The target was a bacterial protein containing a SnoaL-like domain. Its site combined aromatic side chains from helices, nonpolar and polar residues from strands, and a loop bearing a glutamate.

Target sequence: MNIMYKLSVAGLGLVMSGIALAQPPRDLTAEEANRTLVLTFYDQFFNRHETAEAATVIANNYRQHNPEVPDGKAPFVDYFTGFFKDNPNSKAKVVRSATEGDLVYLHVHSTNGTNDRGQAVVDIFKVEKGKIVEHWDVIQDVPEQAANENTMF

Starting nanobody: QVQLQESGGGLVQPGGSLRLSCAASGFTISKYVMGWFRQAPGKEREFVAASNQGFDLENYADSVKGRFTISTDNAKNTVYLQMNSLNSGDTAVYYCAARKLRQFGSTRESSFDYWGQGTQVTVSS

The two are predicted to dock like this:
């Protein structure tokens, strides 16, 4: 909750007419730290396949919003540890990223080997106190044919 | 060569049960998302159920929750759909489908790579 002026006693409405509700200023240093944490985690996990090491920044009880993935660190790490063993050429190239507040947004091209057109993914992570606590994604397959030549990346 | 072969369809009375089977060859079902879809006459094919053994997770369409159960037998490389409390709205051709596990996927029809030929289920009125 953003806090307005504390001029509650005076009741001078005209003085208050120029006062907008203040949002907390963005902490760009904290946002950049969160971006770096997520990008470092993402590369270590999804490109280097060092799942246990990368997962140290994930909260044990992190909340998952992908309807095909359960909550919690353990099922996430266990799934991908097995998946990357079976799919050593699985990669996830971050094309661009953004931050606002405690959220980090990644635009990703996920592939499994050189003959896989892959998937376009938007991953969203919430970071609290240096830990990833929450995740959302949106996923769209890269089609063989498209209405334009610009790619999805 | 990947093949999916459905069996177990047929004619059943309302309130009855059927168990569909889908024998898979050319891949190991535990490394795939296995799914069931159905298509009633004049309608688009729709999602029914899916099993993701990687997450020990099963998903169902709202219209079948509590009545249908997807299951697997990895030793037989076979996926099943137990259908209970059938009604006329369940009349359709039922298809077994598979997609390879990816980073994350969906139950959308377009995400599935392999399809069986289908088996007819008819619930008589």
């Amino acid at each position: 909750m953003n806090i307005m002026y504390k001029l509650s006693v005076a009741g001078l409405g005209l003085v208050m007419s120029g006062i907008a509700l203040a949002q907390p200023p963005r902490d760009l240093t904290a946002e950049e730290a969160n971006r770096t944490l997520v990008l470092t985690f993402y590369d270590q996990f999804f490109n280097r396949h060092e799942t246990a090491e990368a997962a140290t920044v994930i909260a044990n009880n992190y909340r998952q919003h992908n309807p095909e993935v359960p909550d919690g660190k353990a099922p996430f790490v266990d799934y991908f540890t097995g998946f990357f063993k079976d799919n050593p050429n699985s990669k996830a190239k971050v094309v661009r990223s953004a931050t606002e507040g405690d959220l980090v947004y990644l635009h990703v091209h996920s592939t499994n080997g050189t003959n896989d057109r892959g998937q376009a993914v938007v991953d969203i992570f919430k970071v609290e106190k240096g830990k990833i606590v929450e995740h959302w994604d949106v996923i769209q397959d890269v089609p063989e044919q498209a209405a334009n030549e610009n790619t999805m990346f | 060569q990947v093949q999916l072969q459905e069996s177990g369809g047929g004619l059943v009375q309302p309130g009855g049960s059927l168990r569909l089977s889908c024998a898979a060859s050319g891949f190991t079902i535990s490394k795939y998302v296995m799914g069931w879809f159905r298509q009633a006459p004049g309608k688009e094919r729709e999602f029914v159920a899916a099993s993701n053994q990687g997450f020990d997770l099963e998903n169902y369409a709202d219209s079948v929750k509590g009545r249908f159960t997807i299951s697997t037998d990895n030793a037989k490389n076979t996926v099943y759909l137990q259908m209970n409390s059938l009604n006329s709205g369940d009349t359709a051709v039922y298809y077994c489908a598979a997609r390879k596990l990816r980073q994350f996927g969906s139950t959308r029809e377009s995400s599935f790579d392999y399809w069986g030929q289908g088996t007819q289920v008819t619930v008589s009125s």

Numbering ran sequentially along each chain, without an antibody scheme. The binder's CDR1 met target D86, CDR2 lay against target E68, V69, P70 and Y79, and CDR3 reached the loop, helices and strands. All structures and outcomes were computed rather than measured, each verdict on binding being a prediction from a modelled interface score. Each candidate carried replacements in the binder and was compared with the baseline, the best design up to that point.

## Candidate 1: L57D+G105V

L57D+G105V underperformed the starting design in silico. L57 in CDR2 had rested against target E68, while G105 in CDR3 had only grazed target E68 and I139. The candidate could not be placed reliably on the target. Charge repulsion from aspartate and crowding by valine were both plausible causes.

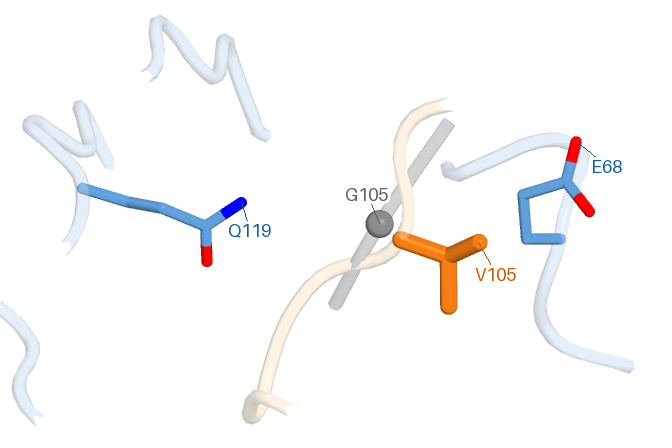
G105V is shown near target E68 and Q119, with the old residue in gray, the new in orange and the target's residues in blue. The close-ups each come from a single predicted structure, whose polar contacts are dashed; the description keeps to bonds found in a majority of the models.

## Candidate 2: F55Y+K100Q

With F55Y+K100Q, predicted binding was weaker. F55 in CDR2 had covered target V69, P70 and Y79, whereas K100 in CDR3 had no consistent partner. No dependable binding geometry emerged, and the effects of the added hydroxyl and the lost charge could not be separated.

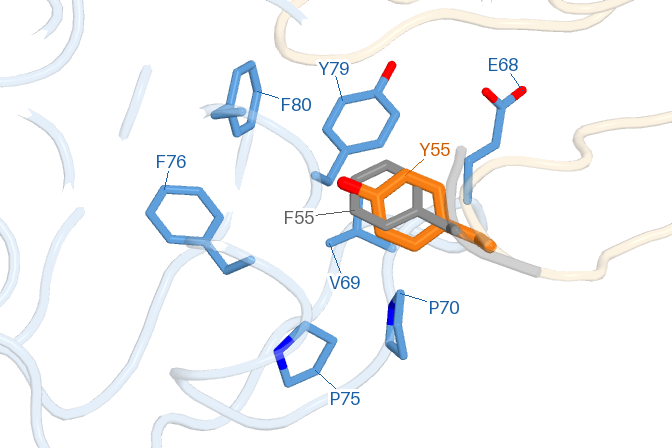
F55Y is shown among target residues including V69, P70, P75 and Y79.

## Candidate 3: R102H+F104L

R102H+F104L was inferior by the score. In CDR3, R102 had formed a salt bridge with target D141, and F104 had leaned on target I139. The new arrangement was uncertain, but a shorter, mostly neutral histidine would probably forfeit the ion pair, and leucine would offer less nonpolar surface.

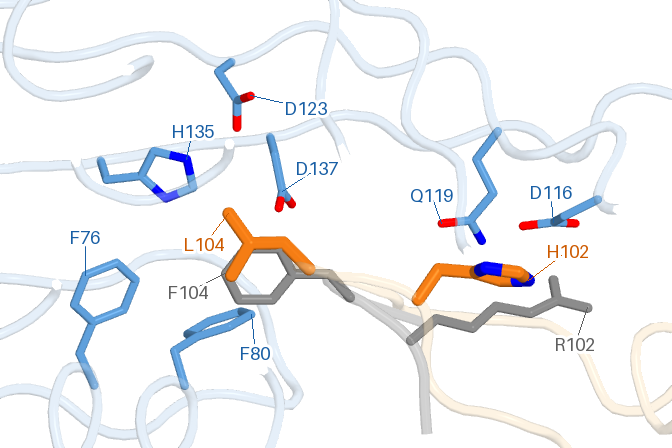
R102H+F104L is shown with target residues including F80, Q119, D123 and D137.

## Candidate 4: G54V+R99Y

G54V+R99Y was predicted to destabilize the complex, leaving the starting design as the baseline. G54 in CDR2 had brushed target Y79, and R99 in CDR3 had paired with the carboxylate of target E68. Although modelling gave no trustworthy placement, losing that salt bridge was a possible cost, as was restricting the backbone at a glycine.

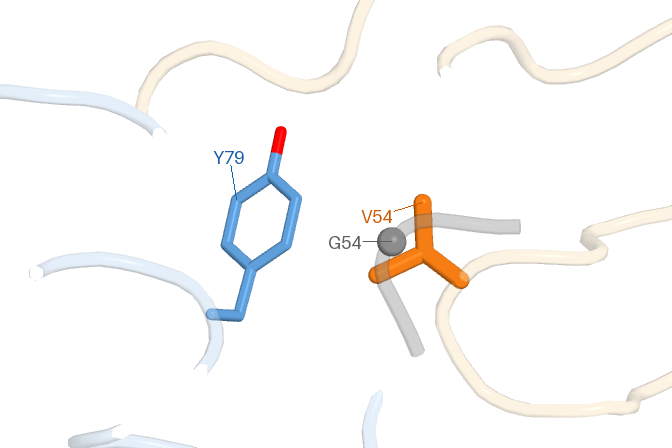
G54V is shown beside target Y79.

## Candidate 5: Q103M+S106T

Q103M+S106T outperformed the baseline in silico, and both CDR3 replacements were carried forward. Q103 had hydrogen-bonded to target Y42 and S110 while touching F46 and F80. Methionine gave up those bonds and nestled among target F46, F80, F83 and A92. T106 kept the backbone hydrogen bond to target E68, and binder R102 lost its contact with target Q119. A flexible, nonpolar side chain seemed to suit this aromatic pocket, though neither replacement was tested alone.

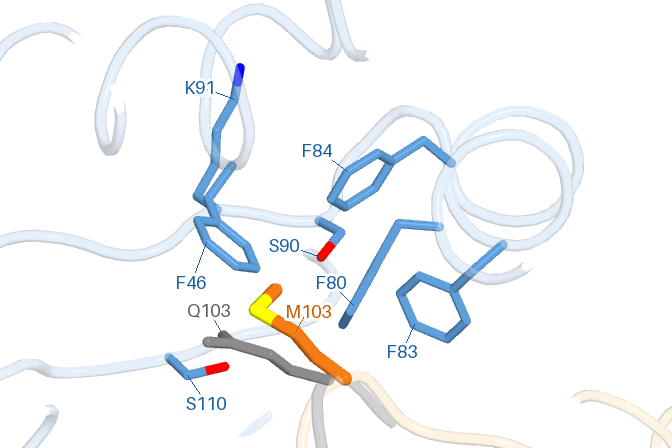
Q103M is shown among target residues including F46, F80, F83 and S110.

## Candidate 6: F55Y+T106Q

The modelled interaction grew stronger with F55Y+T106Q, which became the baseline. Tyrosine covered target V69, P70, P75 and Y79, just as phenylalanine had in the preceding baseline. Binder position 106 exchanged its backbone hydrogen bond to target E68 for contact with I139, perhaps through glutamine's longer reach, while binder T107 gained a hydrogen bond to target E68. This comparison alone could not apportion the benefit.

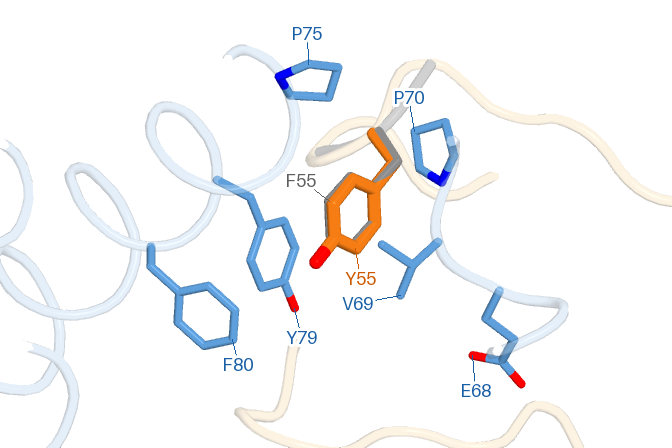
F55Y is shown with target E68, V69, P70, P75, Y79 and F80.

## Candidate 7: L57F+R102S

L57F+R102S weakened predicted binding. Phenylalanine met target E68 as leucine had. S102 preserved the backbone hydrogen bond to target Y79 but lost the salt bridge to D141, and the backbone of binder F104 switched partners from target Q119 to N66. The missing ion pair was a likely contributor, although the larger residue at 57 could also have mattered.

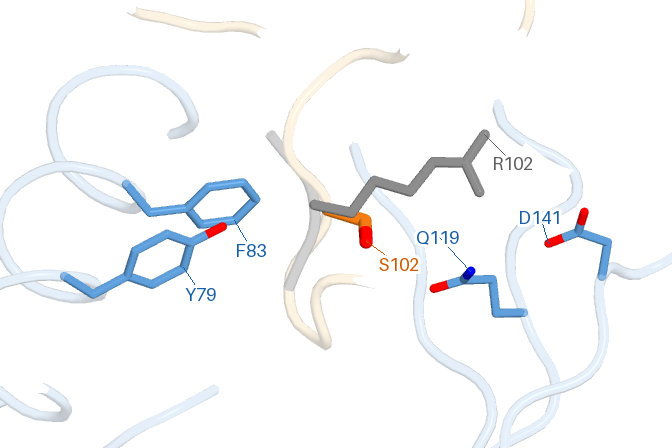
R102S is shown with target Y79, F83, Q119 and D141.

## Candidate 8: Y55L+G105M

Y55L+G105M was far inferior by the score. Leucine retained target V69 and Y79 but no longer reached P70 or P75. M105 made a backbone hydrogen bond to target N66 and pressed against E68, while binder L101 shifted from target Y79 to F83 and binder F104 picked up target D123. Aromatic rings often stack well on prolines, so that loss may have outweighed the new contacts, or methionine may have strained CDR3.

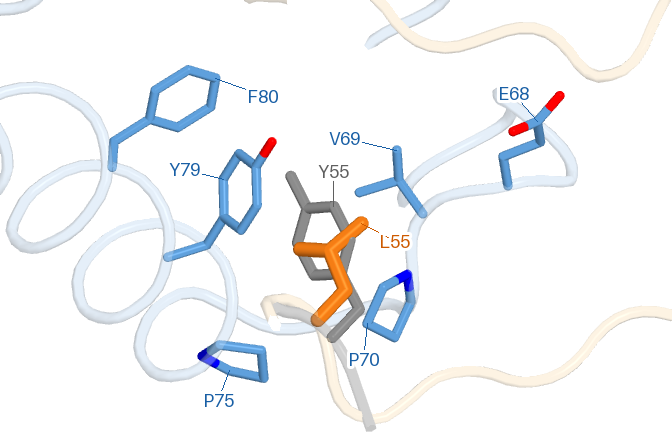
Y55L is shown near target residues including V69, P70, P75 and Y79.

## Candidate 9: L101F

L101F underperformed by a wide margin in silico. At this CDR3 position, both leucine and phenylalanine lay against target Y79, so the contacts did not explain the result. The larger, flatter side chain may have fitted the space less well.

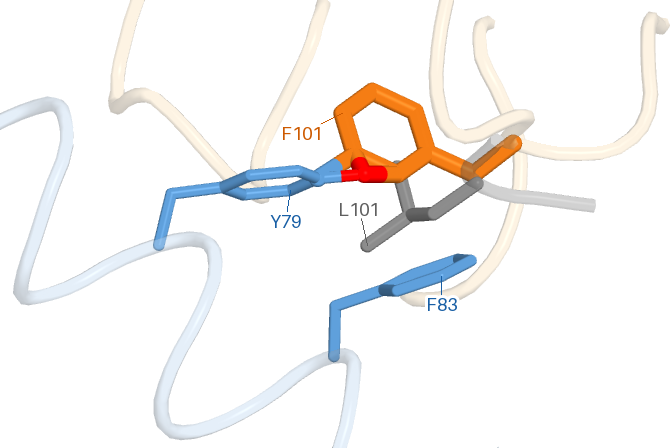
L101F is shown beside target Y79 and F83.

## Candidate 10: Y55W+G105R

Predicted binding was much weaker for Y55W+G105R. Y55 had spanned target V69, P70, P75 and Y79, and G105 had sat at the edge of contact with target N66, E68 and I139. The candidate found no convincing orientation. Both replacements added bulk, suggesting crowding at one or both positions.

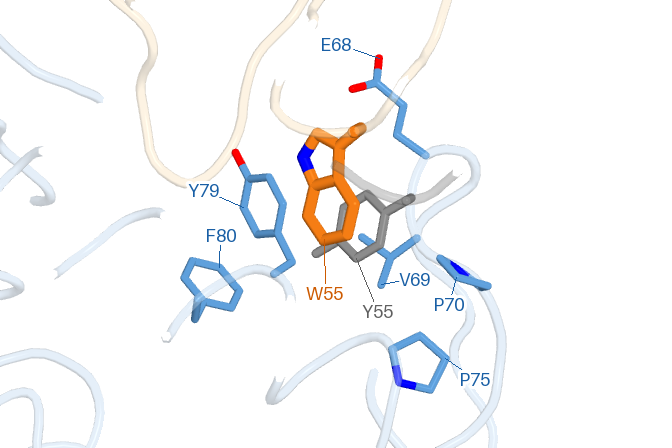
Y55W is shown among target residues including V69, P70, P75 and Y79.

## Candidate 11: N52I+F104Q

N52I+F104Q was predicted to destabilize the complex severely. N52 in CDR2 had scarcely reached target Y79, whereas F104 had lain across target S110, V121 and I139. The new contacts could not be assigned. Putting a polar amide on this largely nonpolar strand surface seemed costly, but an effect of N52I could not be excluded.

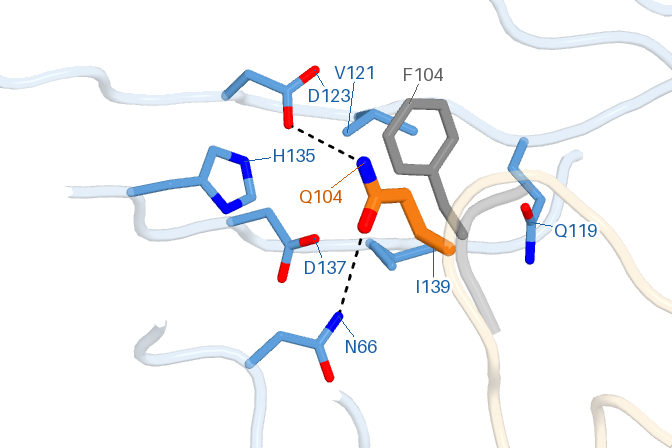
F104Q is shown with target residues including Q119, V121, D123 and I139.

## Candidate 12: Y55F

The reversion Y55F was inferior by the score, so tyrosine stayed. Either ring contacted target V69, P70, P75 and Y79, and binder L101 and F104 even gained contacts with target F83 and D123, respectively. This single replacement isolated a predicted benefit of the hydroxyl in this background, though the contacts did not reveal why. It also hinted that K100Q, or the different background, had hindered candidate 2.

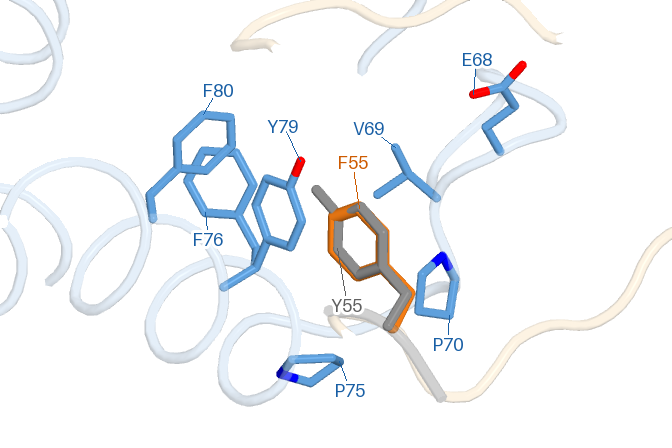
Y55F is shown beside target residues including V69, P70, P75 and Y79.

## Candidate 13: L101V+M103V

With L101V+M103V, the modelled interaction became far weaker. L101 had touched target Y79, and M103 had extended among target F46, F80, F83 and A92. No reliable complex was obtained. Valine is shorter and branches close to the backbone, so it may have fallen short of either surface.

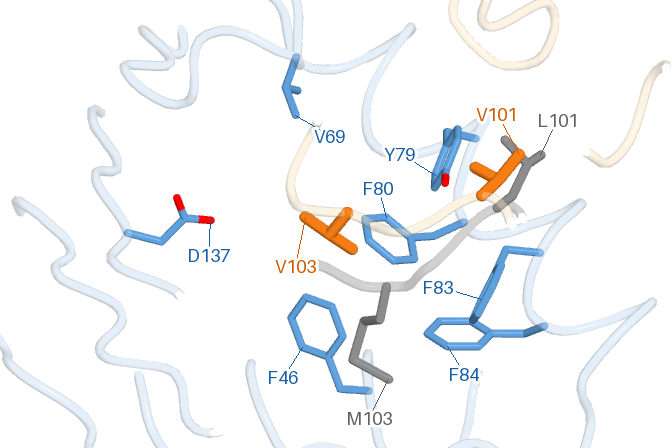
L101V+M103V is shown laid onto the baseline's pose, near target residues including F46, Y79, F80 and F83.

## Candidate 14: R99K

R99K greatly weakened predicted binding. Arginine had formed a salt bridge with target E68, which lysine hardly reached. Because the charge was unchanged, the result suggested a need for arginine's length and its planar guanidinium group, which can engage both oxygens of a carboxylate.

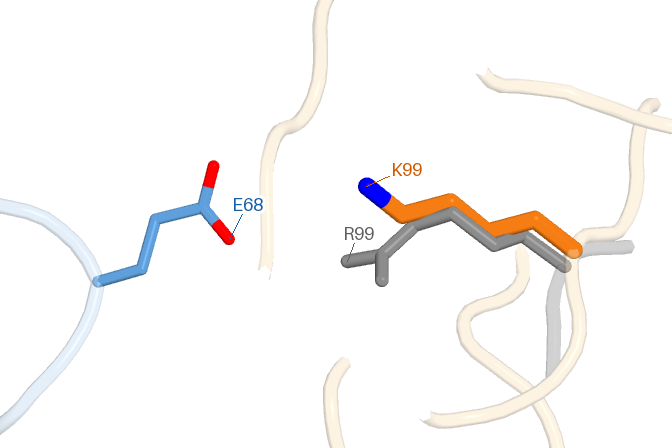
R99K is shown beside target E68.

## Candidate 15: K31E+G105A

K31E+G105A underperformed heavily in silico. K31 in CDR1 had lain against target D86 and formed a salt bridge with it, while G105 had skimmed target N66, E68 and I139. The candidate's position was unresolved. Glutamate would be expected to repel the target aspartate, and even a methyl group at 105 might have disturbed CDR3.

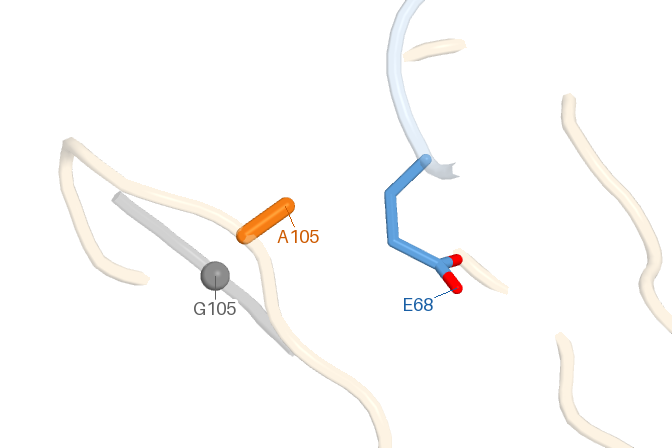
G105A is shown next to target E68.

## Candidate 16: L57T

L57T was superior by the score and became the baseline. Leucine had rested on target E68, whereas threonine settled against neighbouring P70, and binder F104 gained contact with target D123. A smaller, neutral, polar side chain may have suited this partly charged loop better.

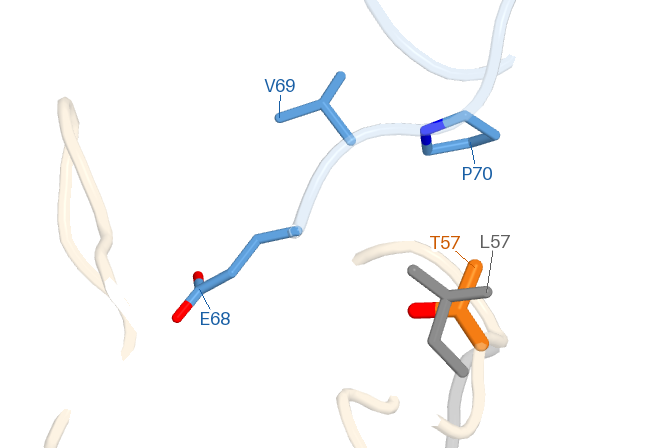
L57T is shown with target E68, V69 and P70.

## The final design

Candidate 16 was the best overall. It carried F55Y+L57T+Q103M+S106Q relative to the start, its predicted binding was far stronger, and its interface was modelled with confidence.

Final sequence: QVQLQESGGGLVQPGGSLRLSCAASGFTISKYVMGWFRQAPGKEREFVAASNQGYDTENYADSVKGRFTISTDNAKNTVYLQMNSLNSGDTAVYYCAARKLRMFGQTRESSFDYWGQGTQVTVSS

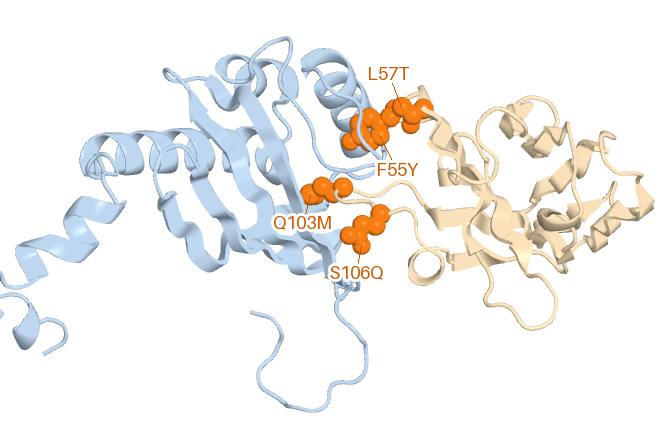
The whole final complex is shown with the target in pale blue, the binder in pale orange and the side chains that differ from the start as orange spheres.

## What the predictions favored

The predictions favored a closely fitted nonpolar centre. Binder M103 supplied a long, flexible side chain for the pocket of target F46, F80, F83, S90 and A92. Binder F104 laid a ring over target V121 and I139, and binder L101 met target Y79. Along the target loop, tyrosine was preferred at binder position 55 and compact threonine at 57.

Salt bridges surrounded this centre, joining binder K31, R99 and R102 to target D86, E68 and D141, respectively. Binder G105, Q106 and T107 added backbone hydrogen bonds to target N66 or E68, with Q106 also reaching target I139.

Single replacements argued most directly against lysine at binder position 99, phenylalanine at 101 and removal of the hydroxyl at 55. Paired replacements argued more tentatively against losing the positive charges at 31 and 102, shortening 101 and 103, or removing the ring at 104. Every candidate that put a side chain at 105 also underperformed, always alongside another replacement, so the predictions made glycine the prudent choice there.